Researcher: The target is bacterial ribulose-phosphate 3-epimerase, with this sequence: MGKISPSMMCADFMNLGRVIEIFEKTGVDYLHIDIMDGHYVPNLTFGVDFCKALYENTSIPLDIHLMVEKPLFFAEIFSRFKGSIISFHPEVDYHPIRTIEIIKNSGCRAGIAIDPALPVSNFVHLFPQLDMVCIMTVNPGYSGQKLLPFCIDKIKETAGIVKDKRFNLEIEVDGNVSWKNLPVMMDAGADIFVAGTSSIFADGQDLEEAIKRFKRIIGGTDG

The starting minibinder is: DYTASDRIARLLKVIPKADANGDPERVATLARQLYEVAREESRRTGESIEDIVRRVAAEQPEISPEVLDKVLDGLRELEAQQ

Predicted structure:
């Protein structure tokens, strides 16, 4: 049974209260929150106060994605939101095992995000301690990109490793999780789907109905 | 599970805010979510739904006994529908 994590940077910022009520009504599984520091990627998005406002005003778990040059520093800041997934890009972290331990000891779930250019095999030693692995299917930091097709093979590879080694982690996908690509990503073995402008937030759609459609697809045919 | 306890704690804080805003549909949605989270945790631990919610609420000083009683009444109604 797949899980939906709507990308908050794609939401209507002028109507977030209404967006959150729709998410509650439709039963979305996570709120995907991109944190960008302007160094790892050339953008600035959300911070602690945004996460705090959501954490205090809805029960939907947070899925905090740290696109930052200093993962340990930001993991300590954002692990205050107990029960959240905190993920980071391990290639810029001198000691990613230590960062994972800090996240988990704070009462959070730990994840990593793997850049398209990096092989999954670089990070398999982290998997025993992880709750989630995110396969980036576009370059981090921009919306509206096309799927990098070789990333579907990375999803399949990760799913094979998780199954063969019986790791207890979920596979997230982030990047052009579109109506077209969603079934392909599901078949590849993804568990959590970051939904953005190419699916639930596409122009001309009713958001509530788009989420129901998305959930029917990731939940299979039982309706 | 720390995830379930945290979610129950957050629901116990959000439900009164929705009630104070006069939003009965949102209150009903949130109450259903609280029931489902507490029910799943009850199946895991063997504790009753009520005992789980009381235990979590005891750590929340802003939750009045009157608010807690109303929440528990709603949970009892939802449980009885099973």
């Amino acid at each position: 049974m797949g899980k939906i994590s709507p990308s908050m940077m794609c939401a209507d910022f002028m109507n977030l209260g209404r967006v959150i009520e729709i998410f509650e009504k439709t039963g979305v599984d996570y709120l995907h929150i991109d944190i960008m520091d302007g160094h790892y990627v050339p953008n600035l998005t959300f911070g602690v106060d945004f996460c705090k406002a959501l954490y205090e005003n809805t029960s939907i778990p947070l899925d905090i994605h740290l696109m930052v040059e200093k993962p340990l520093f930001f993991a300590e800041i954002f692990s205050r939101f107990k029960g959240s997934i905190i993920s980071f890009h391990p290639e810029v972290d001198y000691h990613p095992i230590r960062t994972i331990e800090i996240i988990k000891n704070s009462g959070c779930r730990a994840g990593i995000a793997i850049d398209p250019a990096l092989p999954v095999s670089n990070f398999v030693h982290l998997f025993p301690q992880l709750d989630m692995v995110c396969i980036m299917t576009v370059n981090p930091g921009y919306s509206g990109q096309k799927l990098l097709p070789f990333c579907i093979d990375k999803i399949k590879e990760t799913a094979g490793i998780v199954k063969d080694k019986r790791f207890n982690l979920e596979i997230e996908v982030d990047g052009n999780v579109s109506w077209k690509n969603l079934p392909v990503m599901m078949d590849a073995g993804a568990d959590i789907f970051v939904a953005g402008t190419s699916s639930i937030f596409a122009d001309g759609q009713d958001l509530e109905e788009a989420i129901k459609r998305f959930k029917r697809i990731i939940g299979g045919t039982d309706g | 599970d720390y995830t379930a306890s945290d979610r129950i704690a957050r629901l116990l804080k959000v439900i009164p805010k929705a009630d104070a805003n006069g939003d009965p549909e949102r209150v009903a949605t949130l109450a259903r979510q609280l029931y489902e989270v507490a029910r799943e945790e009850s199946r895991r631990t063997g504790e009753s739904i009520e005992d789980i919610v009381r235990r979590v609420a005891a750590e929340q000083p802003e939750i009045s006994p009157e608010v807690l009683d109303k929440v528990l009444d709603g949970l009892r109604e939802l449980e009885a529908q099973q």

Modeller: All the structures and binding outcomes here are computer predictions, not measurements.

Researcher: What happens if the binder's aspartate 1 goes to serine and aspartate 23 to arginine?

Modeller: The predicted effect is positive. Binder Asp23, in a loop, sits near the like charge of target Glu21, and arginine turns that repulsion into a salt bridge. This probably explains the gain, since position 1 has no lasting contact either way, though the edits aren't separated. Both enter the baseline.

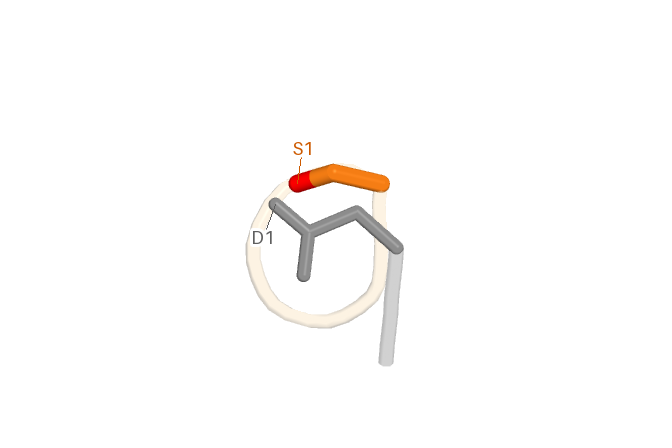
Aspartate 1 to serine, old side chain gray and new orange; target residues, blue in these close-ups, are too distant to appear. These views use one predicted model apiece and draw its polar contacts as dashes; the discussion ignores those that don't recur across predictions.

Researcher: What about arginine 7 to glutamine, glutamine 33 to asparagine and glutamate 36 to lysine?

Modeller: That comes out ahead in the prediction. In the binder's first helix, position 7 trades a hydrogen bond to target Ser59's backbone for contact with Pro61. In its second, Asn33 keeps the backbone bond to target Glu24, and Lys36 reaches target Gly223. Binder Thr3 also gains a hydrogen bond to target Arg109, and binder Asp6 to target Gly83's backbone. The credit can't be divided, and all three edits carry forward.

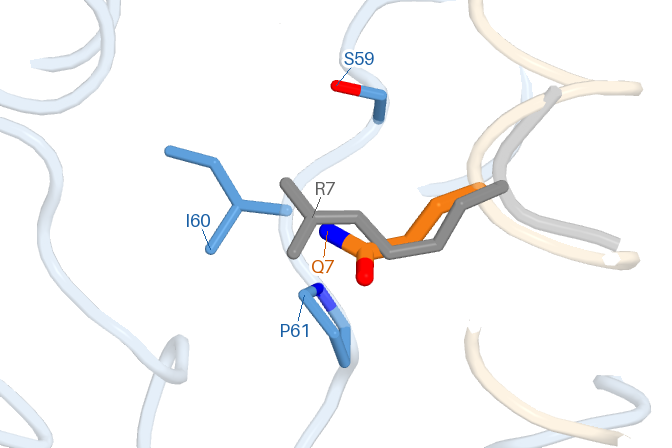
Arginine 7 to glutamine, with target Ser59, Ile60 and Pro61.

Researcher: And aspartate 6 to proline with valine 14 to tyrosine?

Modeller: These are predicted to diminish binding greatly, leaving no reliable placement for the binder. In the baseline, its Asp6 bonds to target Gly83 and its Val14 rests against target Asn57 and Thr58. Proline could disrupt the first helix, or tyrosine could be too bulky. Neither is kept.

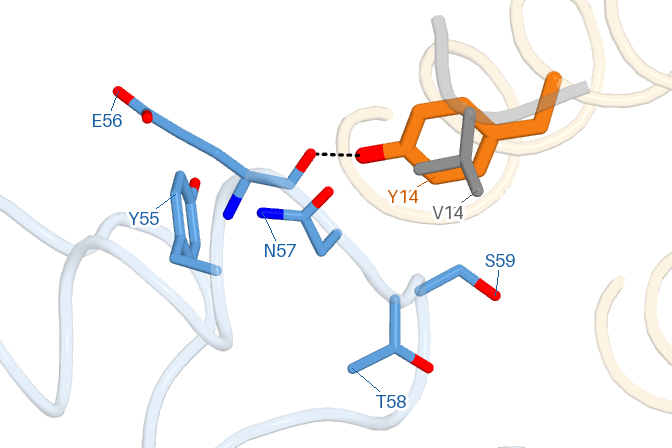
Valine 14 to tyrosine, with target Tyr55 through Ser59.

Researcher: How about alanine 4 to proline, glutamine 7 to aspartate and asparagine 33 to arginine?

Modeller: That variant falls far behind in the prediction. Binder Asp7 loses target Pro61, while Arg33 gives up the bond to target Glu24 and only grazes Val28, Ser59 and Ile60. Position 4 stays off the interface. Binder Asp6 gains a salt bridge with target Lys82, but binder Tyr2 and Thr3 let go of target Gly107 and Arg109. The baseline stands.

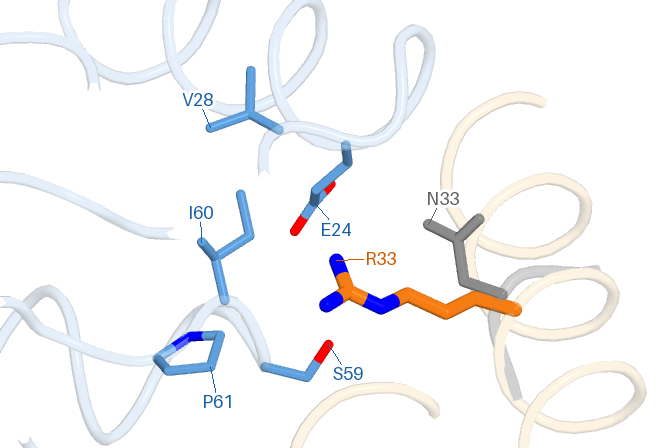
Asparagine 33 to arginine, with target Glu24, Val28, Ser59 and Pro61.

Researcher: Suppose asparagine 33 to arginine comes with glutamine 60 to glutamate?

Modeller: The pair is computed to be strongly unfavorable. Binder Arg33 hydrogen-bonds to target Ser59 and Val28's backbone instead of Glu24, and binder Tyr2 loses its bond to target Gly107. The binder's loop position 60 makes no persistent contact. The longer arginine may shift the fit, but it isn't isolated. Both edits are dropped.

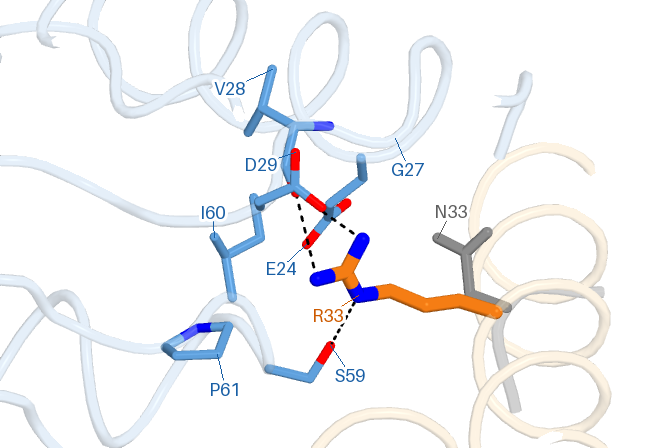
Asparagine 33 to arginine, with target Glu24, Val28 and Ser59.

Researcher: What does glutamine 7 to aspartate do alone?

Modeller: Its predicted effect is strongly negative. The binder loses its contact with target Pro61, along with Tyr2's hold on target Gly107 and Thr3's on target Arg109. Aspartate is shorter and charged, and probably can't lie against the proline ring as glutamine does. Gln7 stays.

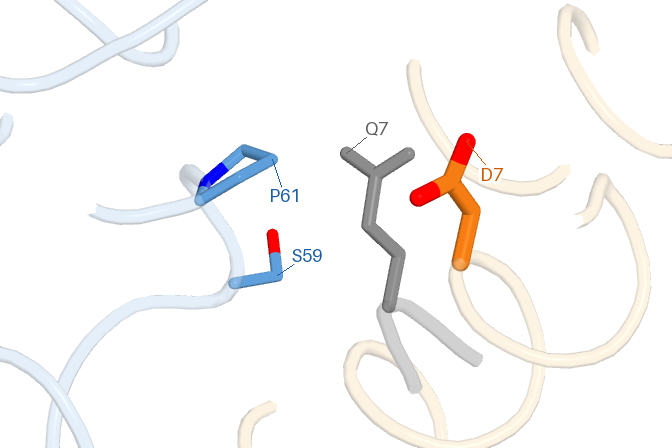
Glutamine 7 to aspartate, with target Ser59 and Pro61.

Researcher: And arginine 23 to histidine, asparagine 33 to lysine and lysine 36 to serine?

Modeller: The variant lands far behind in the prediction, with no trustworthy docked structure. It replaces the binder's partners for target Glu21, Glu24 and Gly223 at once. Mostly neutral histidine would be a poor substitute in the Glu21 salt bridge, but any of the edits could be responsible. None carries forward.

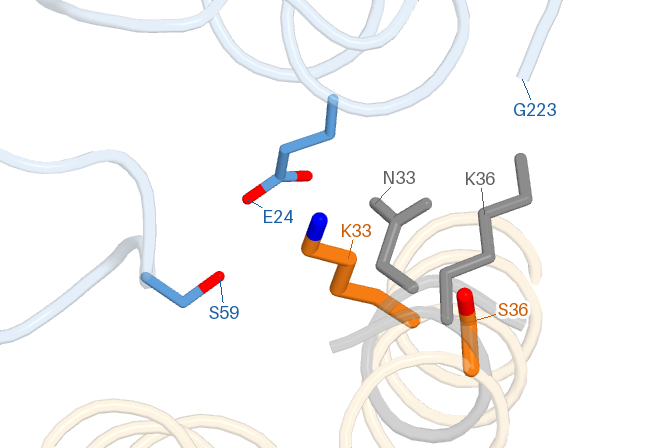
Lysine 36 to serine and asparagine 33 to lysine, with target Glu24, Ser59 and Gly223.

Researcher: What of leucine 11 to alanine with arginine 26 to tyrosine?

Modeller: The predicted effect is about neutral. Binder Ala11 merely brushes target Ser59, where leucine sits snugly. Binder Tyr26 keeps arginine's contact with target Glu21 and bond to Asn57's backbone, but lies against Glu24 without a salt bridge. Binder Asn33 adds a hydrogen bond to target Glu24, while Thr3 loses its bond to target Arg109. The edits could be harmless or could cancel out. The baseline is unchanged.

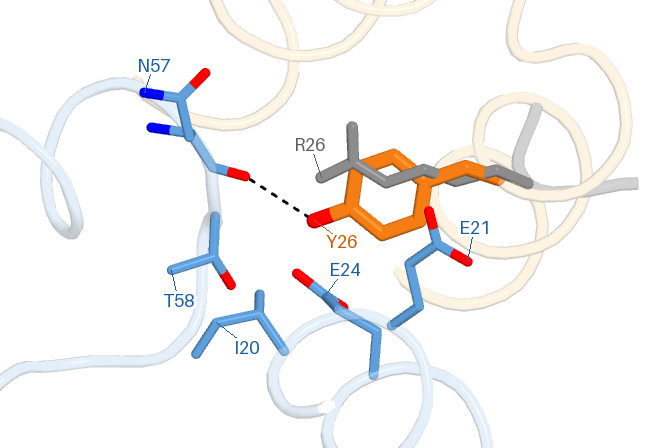
Arginine 26 to tyrosine, with target Glu21, Glu24 and Asn57.

Researcher: How do arginine 10 to tyrosine, leucine 30 to glutamate and lysine 36 to arginine fare?

Modeller: They are predicted to diminish binding sharply, and the binder's position becomes uncertain. Baseline Arg10 hydrogen-bonds to the backbone of target Tyr55, Thr58 and Ile60, a network tyrosine is unlikely to reproduce. Glu30 would put a negative charge where binder Leu30 meets target Glu24. Both are plausible causes, and replacing Lys36 beside target Gly223 may matter too. All are discarded.

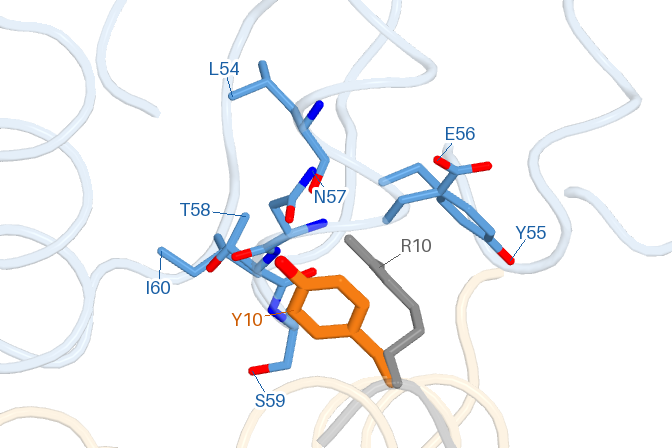
Arginine 10 to tyrosine, overlaid on the baseline's pose, with target Tyr55, Thr58, Ser59 and Ile60.

Researcher: And asparagine 33 to arginine with valine 67 to leucine?

Modeller: This is computed to be highly unfavorable. Binder Arg33 touches target Glu24 without the backbone bond, and binder Thr3 and Asp6 lose their bonds to target Arg109 and Gly83. Position 67, in the binder's fourth helix, is off the interface, though it could affect the fold. The baseline holds.

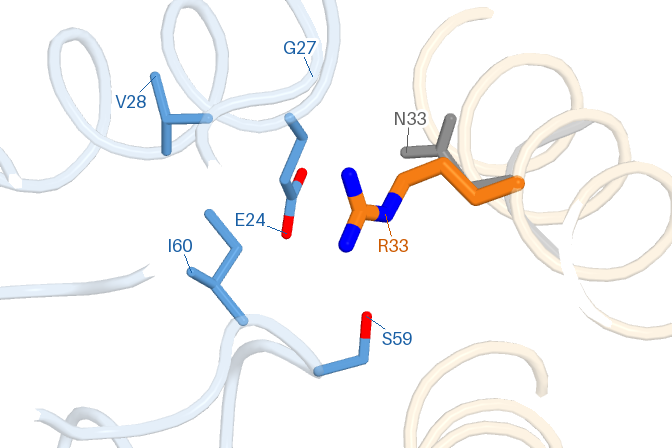
Asparagine 33 to arginine, with target Glu24, Val28 and Ser59.

Researcher: What about leucine 11 to alanine by itself?

Modeller: It is predicted to boost binding. The contacts don't explain why: binder Ala11 hardly reaches target Ser59, and binder Tyr2 and Thr3 lose their hydrogen bonds to target Gly107 and Arg109. Perhaps less bulk lets the helix settle better. Ala11 joins the baseline. This also suggests that Tyr26 offsets the benefit in the earlier pairing, possibly by giving up the salt bridge.

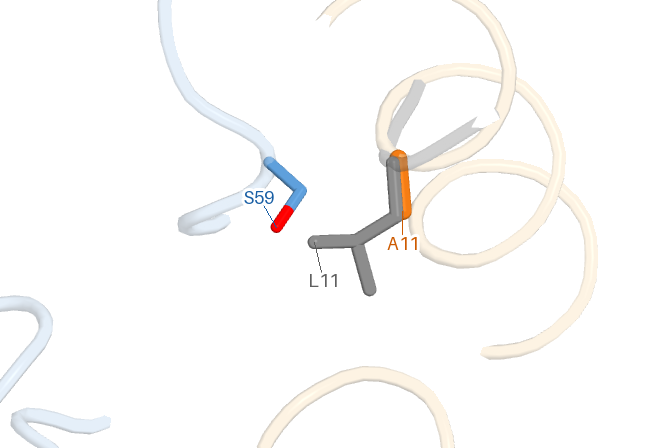
Leucine 11 to alanine, with target Ser59.

Researcher: What follows from threonine 3 to asparagine, asparagine 33 to arginine and glutamine 81 to alanine?

Modeller: The variant comes out behind in the prediction. Binder Thr3, now bonded to target Gly83's backbone, gives way to an asparagine resting against target Arg109. Binder Arg33 bonds to the backbone of target Glu24 and Val28, while position 81 has no stable contact. The lost Gly83 bond may contribute, but that isn't isolated. Nothing is kept.

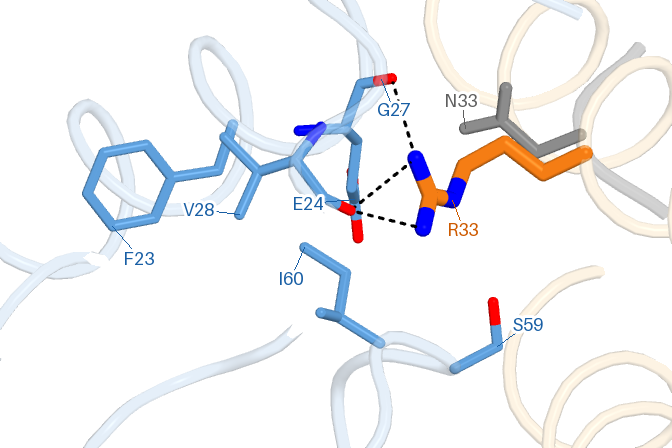
Asparagine 33 to arginine, with target Phe23, Glu24 and Val28.

Researcher: And proline 16 to arginine, asparagine 21 to glutamine and asparagine 33 to arginine?

Modeller: The predicted effect is negative. Binder positions 16 and 21 don't engage the target before or after. Arg33 leans on target Glu24 but moves its backbone bond to Val28, while binder Asp6 and Gln7 slip off target Gly83 and Pro61. The first helix may be displaced. The baseline stays.

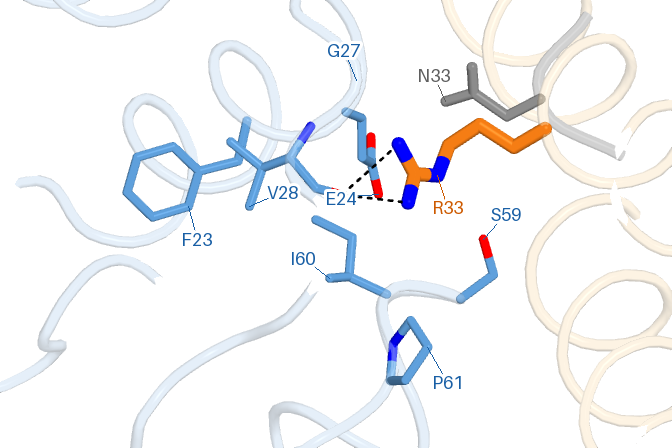
Asparagine 33 to arginine, with target Glu24, Val28 and Pro61.

Researcher: What if glutamine 7 to aspartate is paired with asparagine 33 to arginine?

Modeller: The combination is computed to be very unfavorable and isn't adopted. Binder Arg33 bonds to the backbone of target Glu24 and Val28, but Asp7 only skims target Pro61. Given its large effect alone, the aspartate could account for much of this.

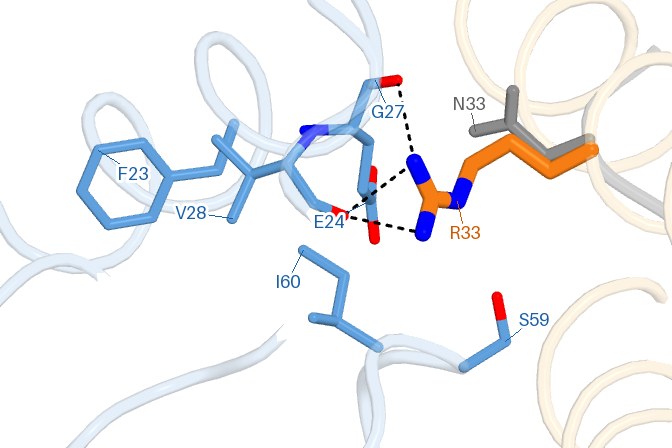
Asparagine 33 to arginine, with target Glu24, Val28 and Ser59.

Researcher: And asparagine 33 to arginine with arginine 43 to lysine?

Modeller: That comes out behind in the prediction and is dropped. Binder Arg33 again bonds to the backbone of target Glu24 and Val28. The edit at binder position 43 is conservative and off the interface, so suspicion falls on Arg33. Every variant carrying it trails its baseline, even when it adds contacts, although it never appears alone.

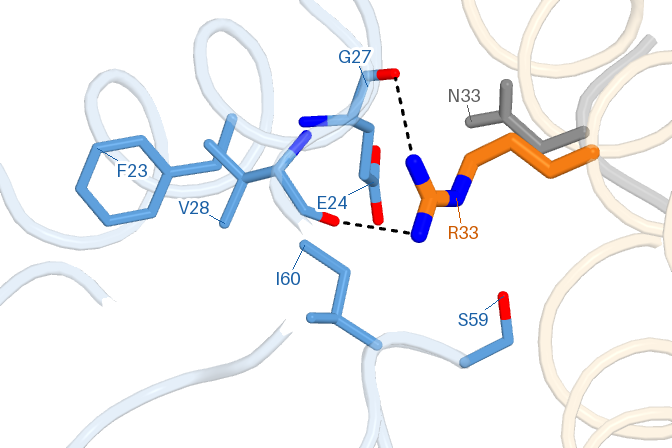
Asparagine 33 to arginine, with target Glu24, Gly27 and Val28.

Researcher: Which design is best overall?

Modeller: The baseline carrying Ser1, Gln7, Ala11, Arg23, Asn33 and Lys36. It is far ahead of the start in the prediction, with a confidently modelled interface, though Lys36 no longer holds a steady contact. Its sequence is: SYTASDQIARALKVIPKADANGRPERVATLARNLYKVAREESRRTGESIEDIVRRVAAEQPEISPEVLDKVLDGLRELEAQQ

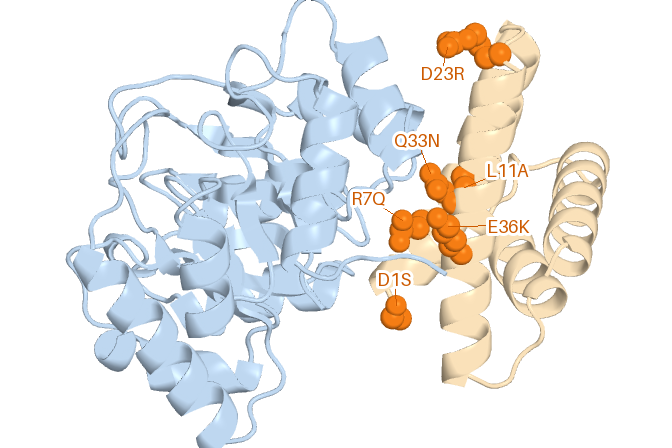
The final complex, target pale blue and binder pale orange, with side chains that differ from the start as orange spheres.

Researcher: So what does this target want from a binder?

Modeller: The predictions favor positive charge facing its acidic helix: binder Arg23 pairs with target Glu21, and Arg26 with Glu24. Binder Thr29 and Leu30 also lie against that Glu24, and a compact, neutral Asn33 bonds to its backbone.

Along the target's stretch from Tyr55 to Pro61, they favor backbone hydrogen bonds from binder Arg10 and Lys17, a modest hydrophobic Val14, neutral Gln7 against the proline, and a small residue at 11. Binder Tyr2, Thr3 and Asp6 extend the interface to target Gly107, Gly83, Lys82 and Tyr55, although their individual worth is untested.

The predictions argue most directly against aspartate at binder position 7. From combined edits, they also disfavor long basic residues at 33, acids at 23 or 30, proline at 6, and tyrosine at 10 or 14.